Scientist: The target is NrdR, a bacterial transcriptional repressor, and the starting design is a helical minibinder.

Target: MRCPKCAAQDDKVIDSRESRDGTSTRRRRECLRCGTRFTTYEEVYRERLRVKKRNGQYEDFDRHKLLMGIEKSCEKRPVTTSQIEGLVDRITTELQNEFVREVPSSVIGERVMQYLRELDEVSYVRFASVYRQFCDADQFIQEIKQLSRKQLRPATPRKKHRKRMKKR

Starting binder: SLSEEDKRPFLRVLMNELLAYVRMYRNGEISAEEMIEKLDEYIEKFRALRRQFRDEEYRDLVSRIVREVEEARRAIAQ

Predicted complex (target, then binder):
């Protein structure tokens, strides 16, 4: 390591301690040129995730952008900043464990919707309405009609013979 | 109770959620009994939402949605 005092790159490790979970190592080092002692931390390098947008473009995964998007959906809702931050951290950790270098933006959006739905339904609805391209009502109705295996509601109306609704 | 601004997105969410189950049913991923259960569940959700709309056009739209879902439910149940 470069010495913080004299810039020499020749040192010895005089002590090493691992973190309790084993994810980082703290090393005490001594510069062989000037004798200055300094501390370094070593941890597994993880490249920042790239987000693959629906249009095929890429951007860096940005925790702050995700946080702001969720906060907007939760405006005037009984959802605390702590809950939102915890959600963002959980999503970030899960994505980092499941993906190596890139993640589709759709995966991020679905994960957010999953957790928001458990947290606050209105916040979920607001997020989902911006995030998904929902079908219109006519398209929905056409899909529902296809569940009827028969398209056999006759074009001829089944007129009820009760053409009179009143008596004299 | 929902603001008017939130009611329209809520309607779209309900439609999209039910449509996902419909597609699962067509693909054989859920049974007719499961599909009927979801249709009944969403009929009640659409009715509850309809009561909250003040806009007559949206109330009529949701009434039409409910009628079509009820018809499909009956067709599957026979």
């Amino acid at each position: 390591m470069r010495c913080p005092k004299c810039a020499a790159q020749d040192d010895k490790v005089i002590d090493s301690r691992e973190s309790r979970d084993g994810t980082s190592t703290r090393r005490r080092r001594e510069c062989l040129r000037c004798g200055t002692r300094f501390t370094t931390y070593e941890e597994v390098y993880r490249e920042r995730l790239r987000v693959k947008k629906r249009n095929g473009q890429y951007e860096d995964f940005d925790r702050h952008k995700l946080l702001m998007g969720i906060e907007k959906s939760c405006e005037k809702r009984p959802v605390t900043t702590s809950q939102i931050e915890g959600l963002v951290d959980r999503i970030t950790t899960e994505l980092q464990n499941e993906f190596v270098r890139e993640v589709p933006s759709s995966v991020i959006g679905e994960r957010v919707m999953q957790y928001l739905r458990e947290l606050d339904e209105v916040s979920y609805v607001r997020f989902a309405s911006v995030y998904r391209q929902f079908c219109d009502a006519d398209q929905f109705i056409q899909e529902i009609k296809q569940l009827s295996r028969k398209q056999l509601r006759p074009a001829t109306p089944r007129k009820k013979h009760r053409k009179r609704m009143k008596k004299r | 109770s929902l603001s008017e601004e939130d009611k329209r997105p809520f309607l779209r969410v309900l439609m999209n959620e039910l449509l996902a189950y419909v597609r699962m049913y067509r693909n054989g991923e859920i049974s007719a009994e499961e599909m009927i259960e979801k249709l009944d569940e969403y009929i009640e959700k659409f009715r509850a939402l309809r009561r909250q709309f003040r806009d007559e056009e949206y109330r009529d739209l949701v009434s039409r949605i409910v009628r079509e879902v009820e018809e499909a439910r009956r067709a599957i149940a026979q």

Where is the site?

Colleague: It covers two target helices and the loop between them, from E121 to S148, met mainly by binder helices 1 and 3. Residues numbered above 100 are the target's, and the rest are the binder's unless I say otherwise. The structures and outcomes are all computed predictions, with no binding measured.

Scientist: Does V13W/V22F/R23H/L61I bind more tightly than the starting design?

Colleague: No, predicted binding is weaker, and no reliable pose emerges. Originally, helix 1 sets V13 against Y124, V125 and F134, V22 against L147, and R23 in a salt bridge with E143, while L61 on helix 3 meets A137. The larger rings may crowd the interface, but no substitution is isolated.

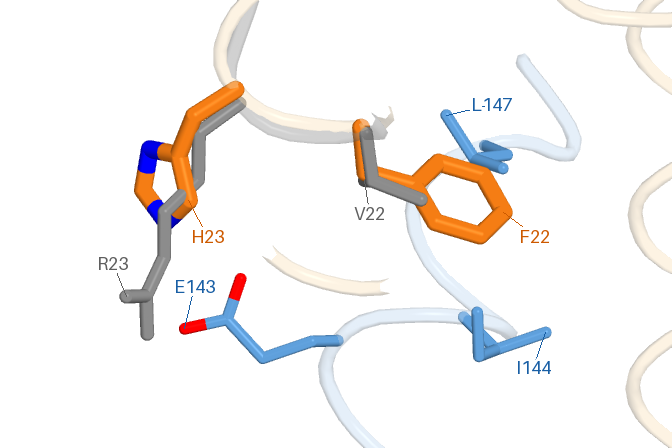
V22F and R23H are superimposed near target E143, I144 and L147, with old side chains gray, new ones orange and target residues blue. These views use one predicted model apiece and draw its polar contacts as dashes; some don't hold up in repeat predictions, and the text doesn't count them.

Scientist: Would M15E/N16S be preferred?

Colleague: No, neither design is predicted to bind better. On helix 1, E15 keeps methionine's contact with F140 but loses A137. S16 stays against F134 and adds a hydrogen bond to R132, while the R23 salt bridge disappears. Gains and losses may cancel.

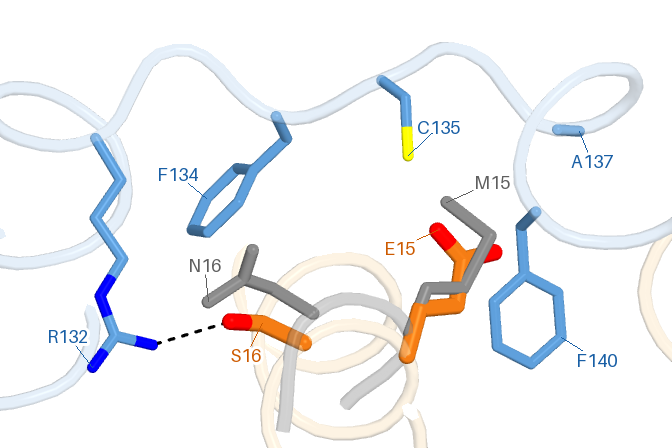
M15E and N16S appear with target R132, F134, A137 and F140.

Scientist: Would R12K/R26K help or hurt?

Colleague: It is predicted to help, and becomes the incumbent. Both sit on helix 1, where K12 lies against F134 as arginine did. R26 simply rested on Q146, whereas K26 hydrogen-bonds to it, touches L147 and pairs with the negative E143. That makes K26 the likelier contributor.

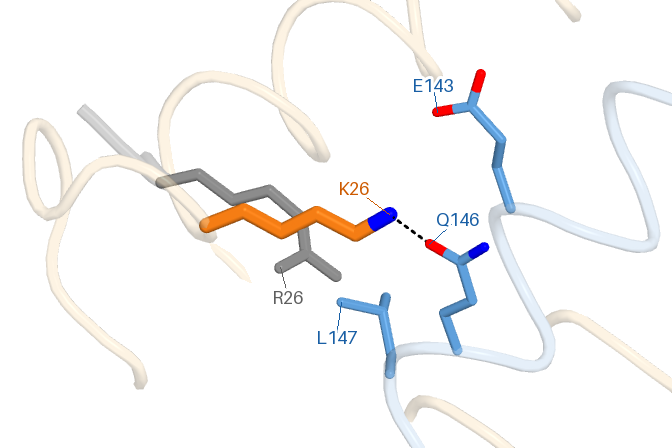
R26K appears with target E143, Q146 and L147.

Scientist: Might D6R/K12I/M15D/Q78V bind more poorly?

Colleague: Yes, far poorer binding is expected, with no dependable pose. On helix 1, D6 paired with R126, which arginine would repel. K12 met F134, and M15 covered A137 and F140, an awkward setting for a short, charged aspartate. Terminal Q78 had no stable contact.

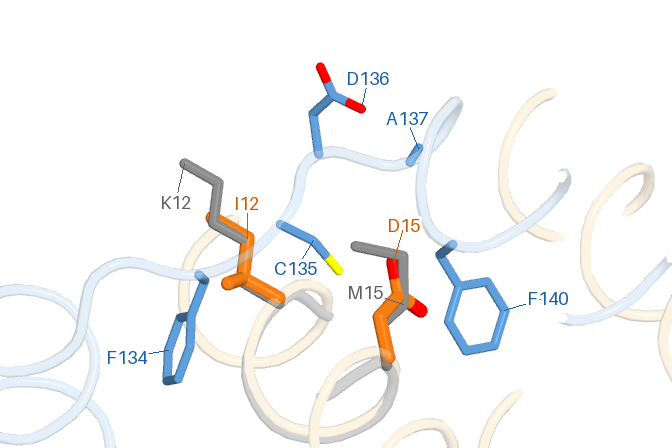
M15D and K12I are superimposed near target F134, A137 and F140.

Scientist: Does P9L/V13F/E17Q/E71K bind more tightly than the incumbent?

Colleague: Yes, by prediction, so it takes over. On helix 1, P9 only grazed the target, while L9 leans on R126. F13 extends valine's contacts with V125 and F134 to Y124 and A128. Q17 gives up a salt bridge with R117, and position 71 on helix 3 still just brushes S148. Fuller nonpolar packing plausibly outweighs the lost charge pair.

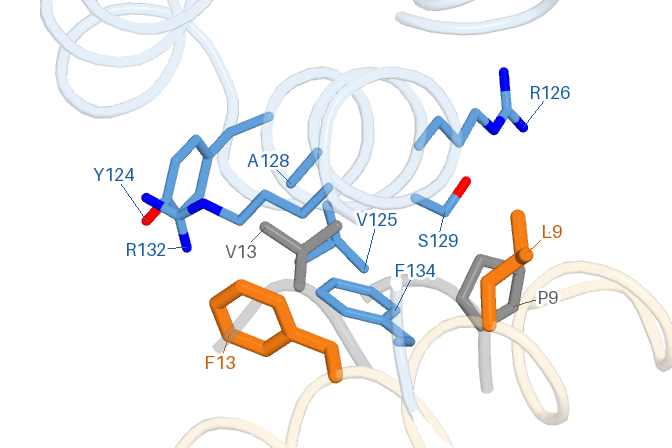
V13F and P9L appear with target Y124, V125, R126, A128 and F134.

Scientist: Would K7A be preferred?

Colleague: No, the two are predicted to bind similarly, so K7 stays. Neither side chain at this helix 1 position holds a target contact, although L2 slips off V122.

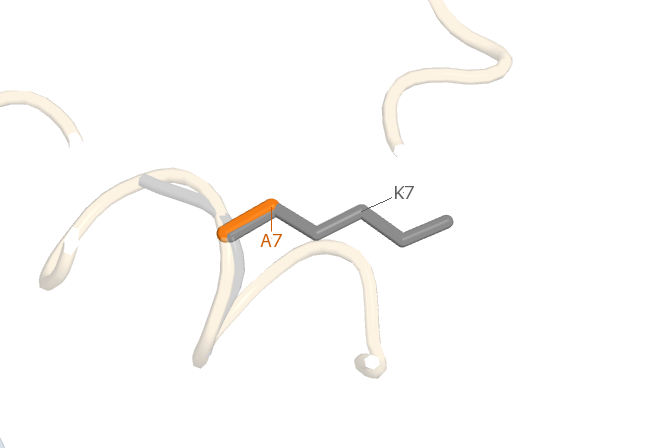
K7A is shown, with no target residue close enough to draw.

Scientist: Would F10L/F13I help or hurt?

Colleague: It hurts in the prediction. These helix 1 rings covered E121, V122, Y124, V125, A128 and F134. Neither replacement keeps a lasting contact, the binder shifts, and D6 loses R126. Being hydrophobic seems insufficient here, and the smaller side chains may lack the reach.

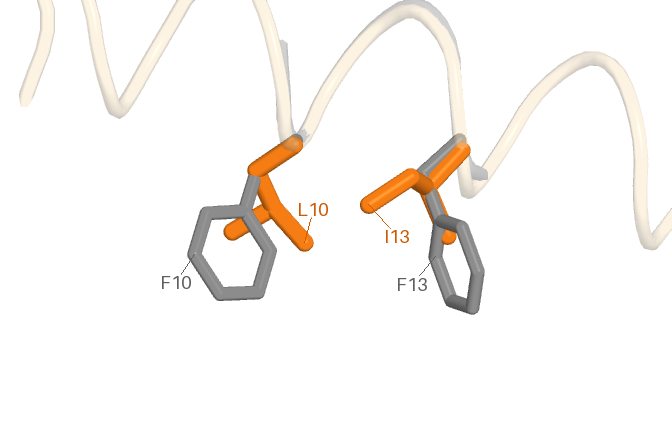
F13I and F10L are superimposed, with no target residue close enough to draw.

Scientist: Might N16T/L19R/L39F/I76V bind more poorly?

Colleague: No, it should bind better according to the prediction, and it becomes the incumbent. On helix 1, T16 preserves the contact with F134 and a hydrogen bond to the C135 backbone. R19 lies along C135, F140 and E143 as leucine did. F39 newly reaches L147 from helix 2, while V76 on helix 3 lets go of it. Two salt bridges vanish, K26 to E143 and R64 to D138, so the contacts don't clearly explain the gain.

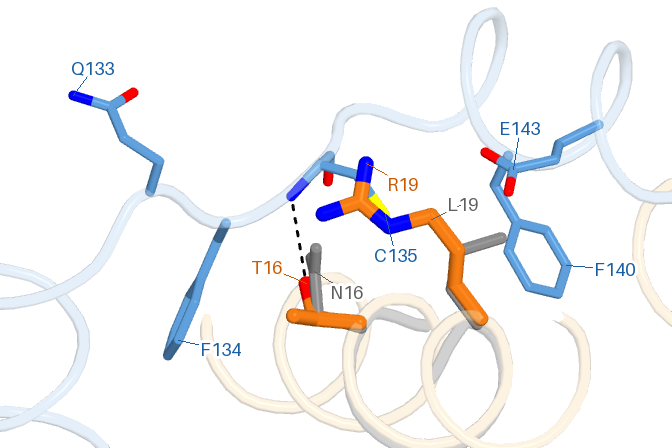
L19R and N16T appear with target F134, C135, F140 and E143.

Scientist: Does L9K/R23M/K26Q/A72E bind more tightly?

Colleague: No, modelled binding is much weaker and the pose moves. K9 loses R126, perhaps through charge repulsion, M23 cannot pair with E143, and Q26 keeps L147 but drops Q146. On helix 3, A72 sat against L147, whereas the longer E72 meets I144 and K145 and hydrogen-bonds to S148. New contacts in a displaced pose need not mean a better fit.

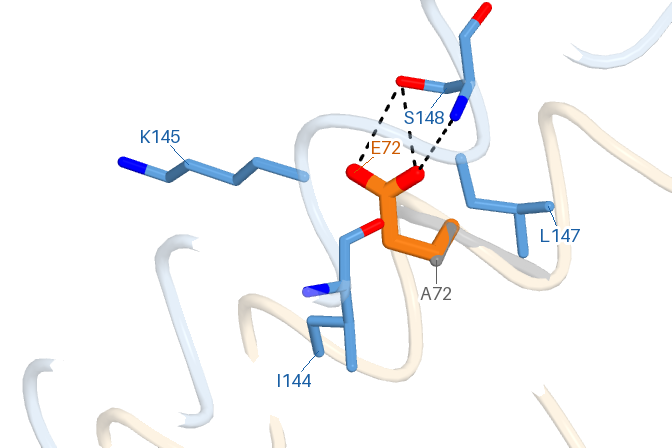
A72E is superimposed near target I144, K145, L147 and S148.

Scientist: Would M15F/T16M/A75Y/V76T be preferred?

Colleague: No, the incumbent is predicted to bind far better. F15 retains D136, A137 and F140, but M16 loses F134 and the backbone hydrogen bond, which its side chain cannot supply. Near the end of helix 3, Y75 makes fuller contact with L147 and S148, and position 76 stays clear. The binder shifts, and L2, D6 and L9 lose their partners.

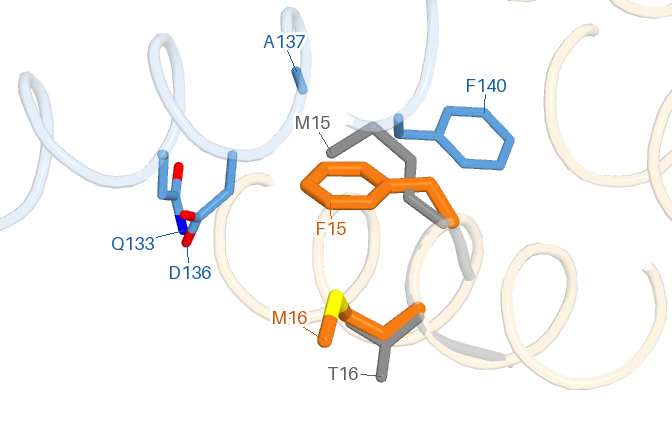
M15F and T16M are superimposed near target D136, A137 and F140.

Scientist: Would R64S/A72R help or hurt?

Colleague: It is predicted to hurt badly. On helix 3, S64 escapes the nearby positive K145 but largely loses I141. R72 trades packing against L147 for I144, K145 and a hydrogen bond to the L147 backbone, and the pose moves again. Long residues of either charge at 72 now accompany displacement, suggesting limited room.

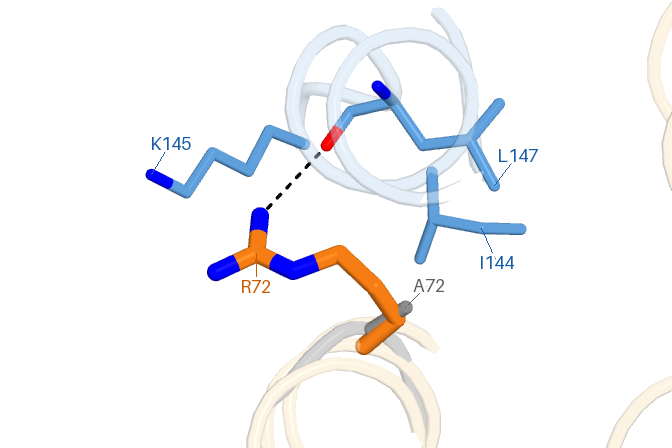
A72R is superimposed near target I144, K145 and L147.

Scientist: Might F13K/F46L/L61R/R64Y bind more poorly?

Colleague: Yes, much poorer binding is expected, and the pose is uncertain. F13 lay against Y124, V125 and F134, L61 against A137, and R64 against I141, while F46 on helix 2 skimmed F140. Putting charges into the nonpolar contacts at 13 and 61 is a plausible cause.

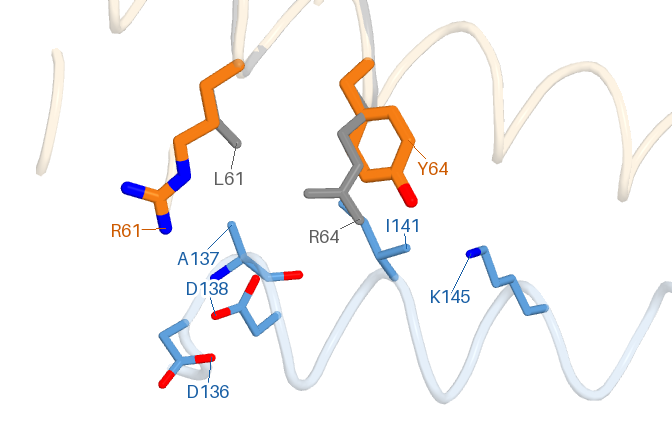
R64Y and L61R are superimposed near target A137, I141 and K145.

Scientist: Does F10Y/R23N bind more tightly?

Colleague: No, computed binding is weaker. Y10 gains a hydrogen bond to E121 and keeps V125 but loses V122, and the short, neutral N23 forfeits the salt bridge with E143. Either change could be responsible.

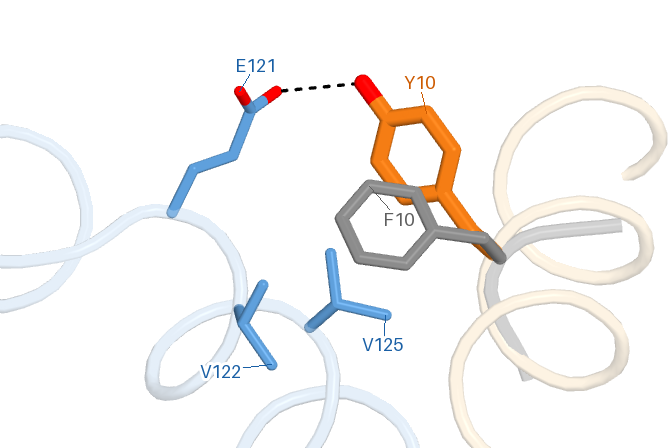
F10Y appears with target E121, V122 and V125.

Scientist: Would R23Q/E68L be preferred?

Colleague: No, neither has a predicted edge, so the incumbent stays. Q23 also gives up the salt bridge, while L68 on helix 3 adds I141 to glutamate's contact with K145. The bridge may be dispensable, or the added packing may compensate.

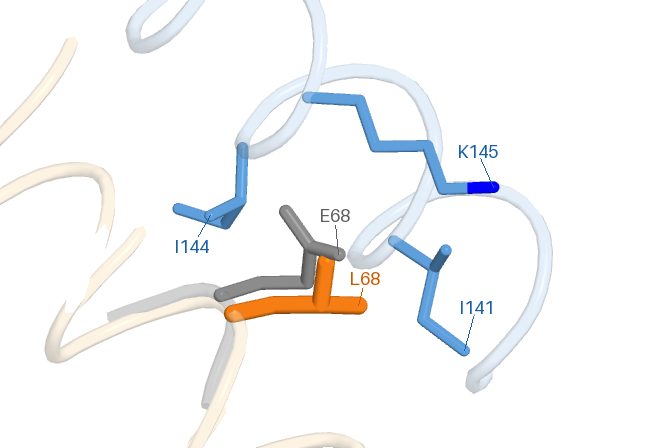
E68L appears with target I141, I144 and K145.

Scientist: Would F10M/R19L/F39M/R64E help or hurt?

Colleague: Neither, really, in the prediction, and it isn't kept. M10 holds E121 and V125 but not V122, L19 matches arginine's contacts, and M39 loses L147. E64 stays on I141 and removes the like-charge pairing with K145. So R19 and F39 don't look essential, at least in this combination.

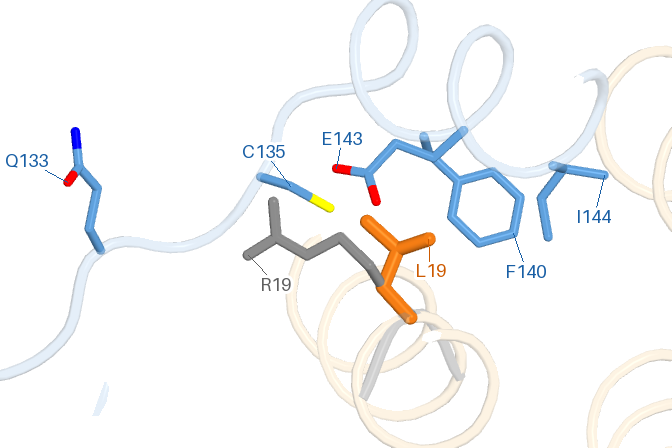
R19L appears with target C135, F140 and E143.

Scientist: Might L14Y bind more poorly?

Colleague: No, it is predicted to bind better, and replaces the incumbent. Neither residue at this helix 1 position engages the target steadily, so contacts don't explain the gain. An effect on the binder's own packing is only a guess.

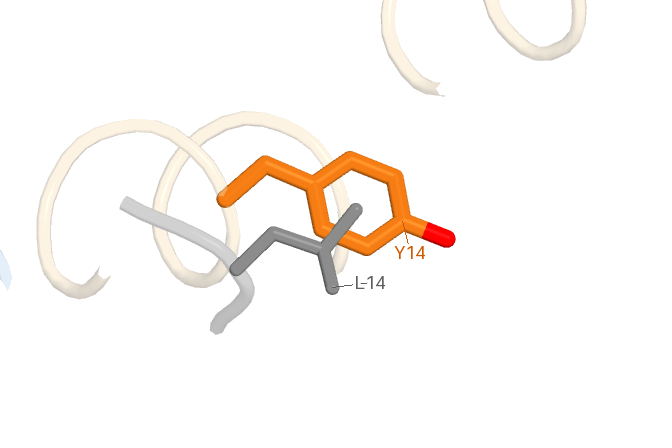
L14Y is shown, with no target residue close enough to draw.

Scientist: Does D6N/F13L/M15F/F39L bind more tightly?

Colleague: No, predicted binding is far weaker, with a shifted pose. Neutral N6 loses R126, L13 loses Y124, V125 and F134, and L39 loses L147, while F15 keeps methionine's partners. Removing both a charge pair and a ring probably loosens the first half of helix 1.

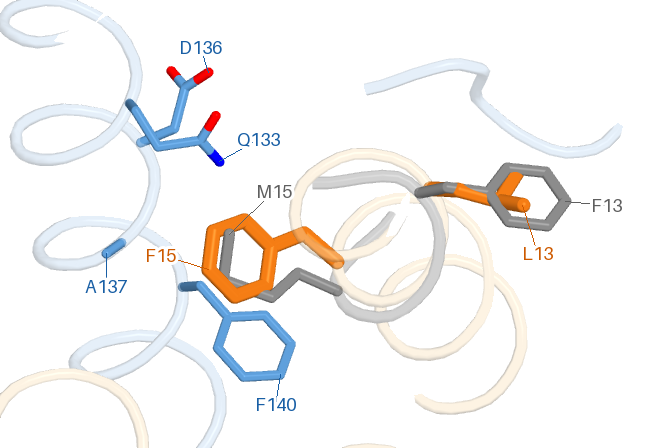
M15F and F13L are superimposed near target D136, A137 and F140.

Scientist: Which design is best overall?

Colleague: The L14Y mutant, which also carries R12K/R26K, P9L/V13F/E17Q/E71K and N16T/L19R/L39F/I76V. It is predicted to bind far better than the start, with a confidently modelled interface.

Final binder: SLSEEDKRLFLKFYMTQLRAYVRMYKNGEISAEEMIEKFDEYIEKFRALRRQFRDEEYRDLVSRIVREVEKARRAVAQ

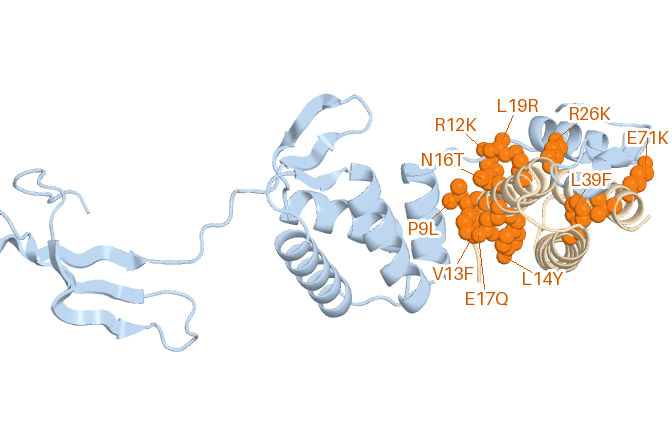
The final complex shows the target in pale blue, the binder in pale orange and side chains changed from the start as orange spheres.

Scientist: What does this target want from a binder?

Colleague: The predictions favor an acidic D6 and a nonpolar L9 beside R126, phenylalanine or perhaps methionine at 10 against V125, and phenylalanine at 13 across Y124, V125 and F134. They favor a small polar residue at 16 by the target loop, nonpolar M15, L18, I65 and V69 around F140, and V22, Y25, K26 and a small A72 around L147. Tyrosine at 14 is favored for unclear reasons, while 19, 23 and 64 allow some variety.

The changes to avoid are replacing F13, removing the negative charge at 6, putting positive charge at 9 or 61, and lengthening 72. Those cautions are inferences, since each comes from mutants carrying several substitutions.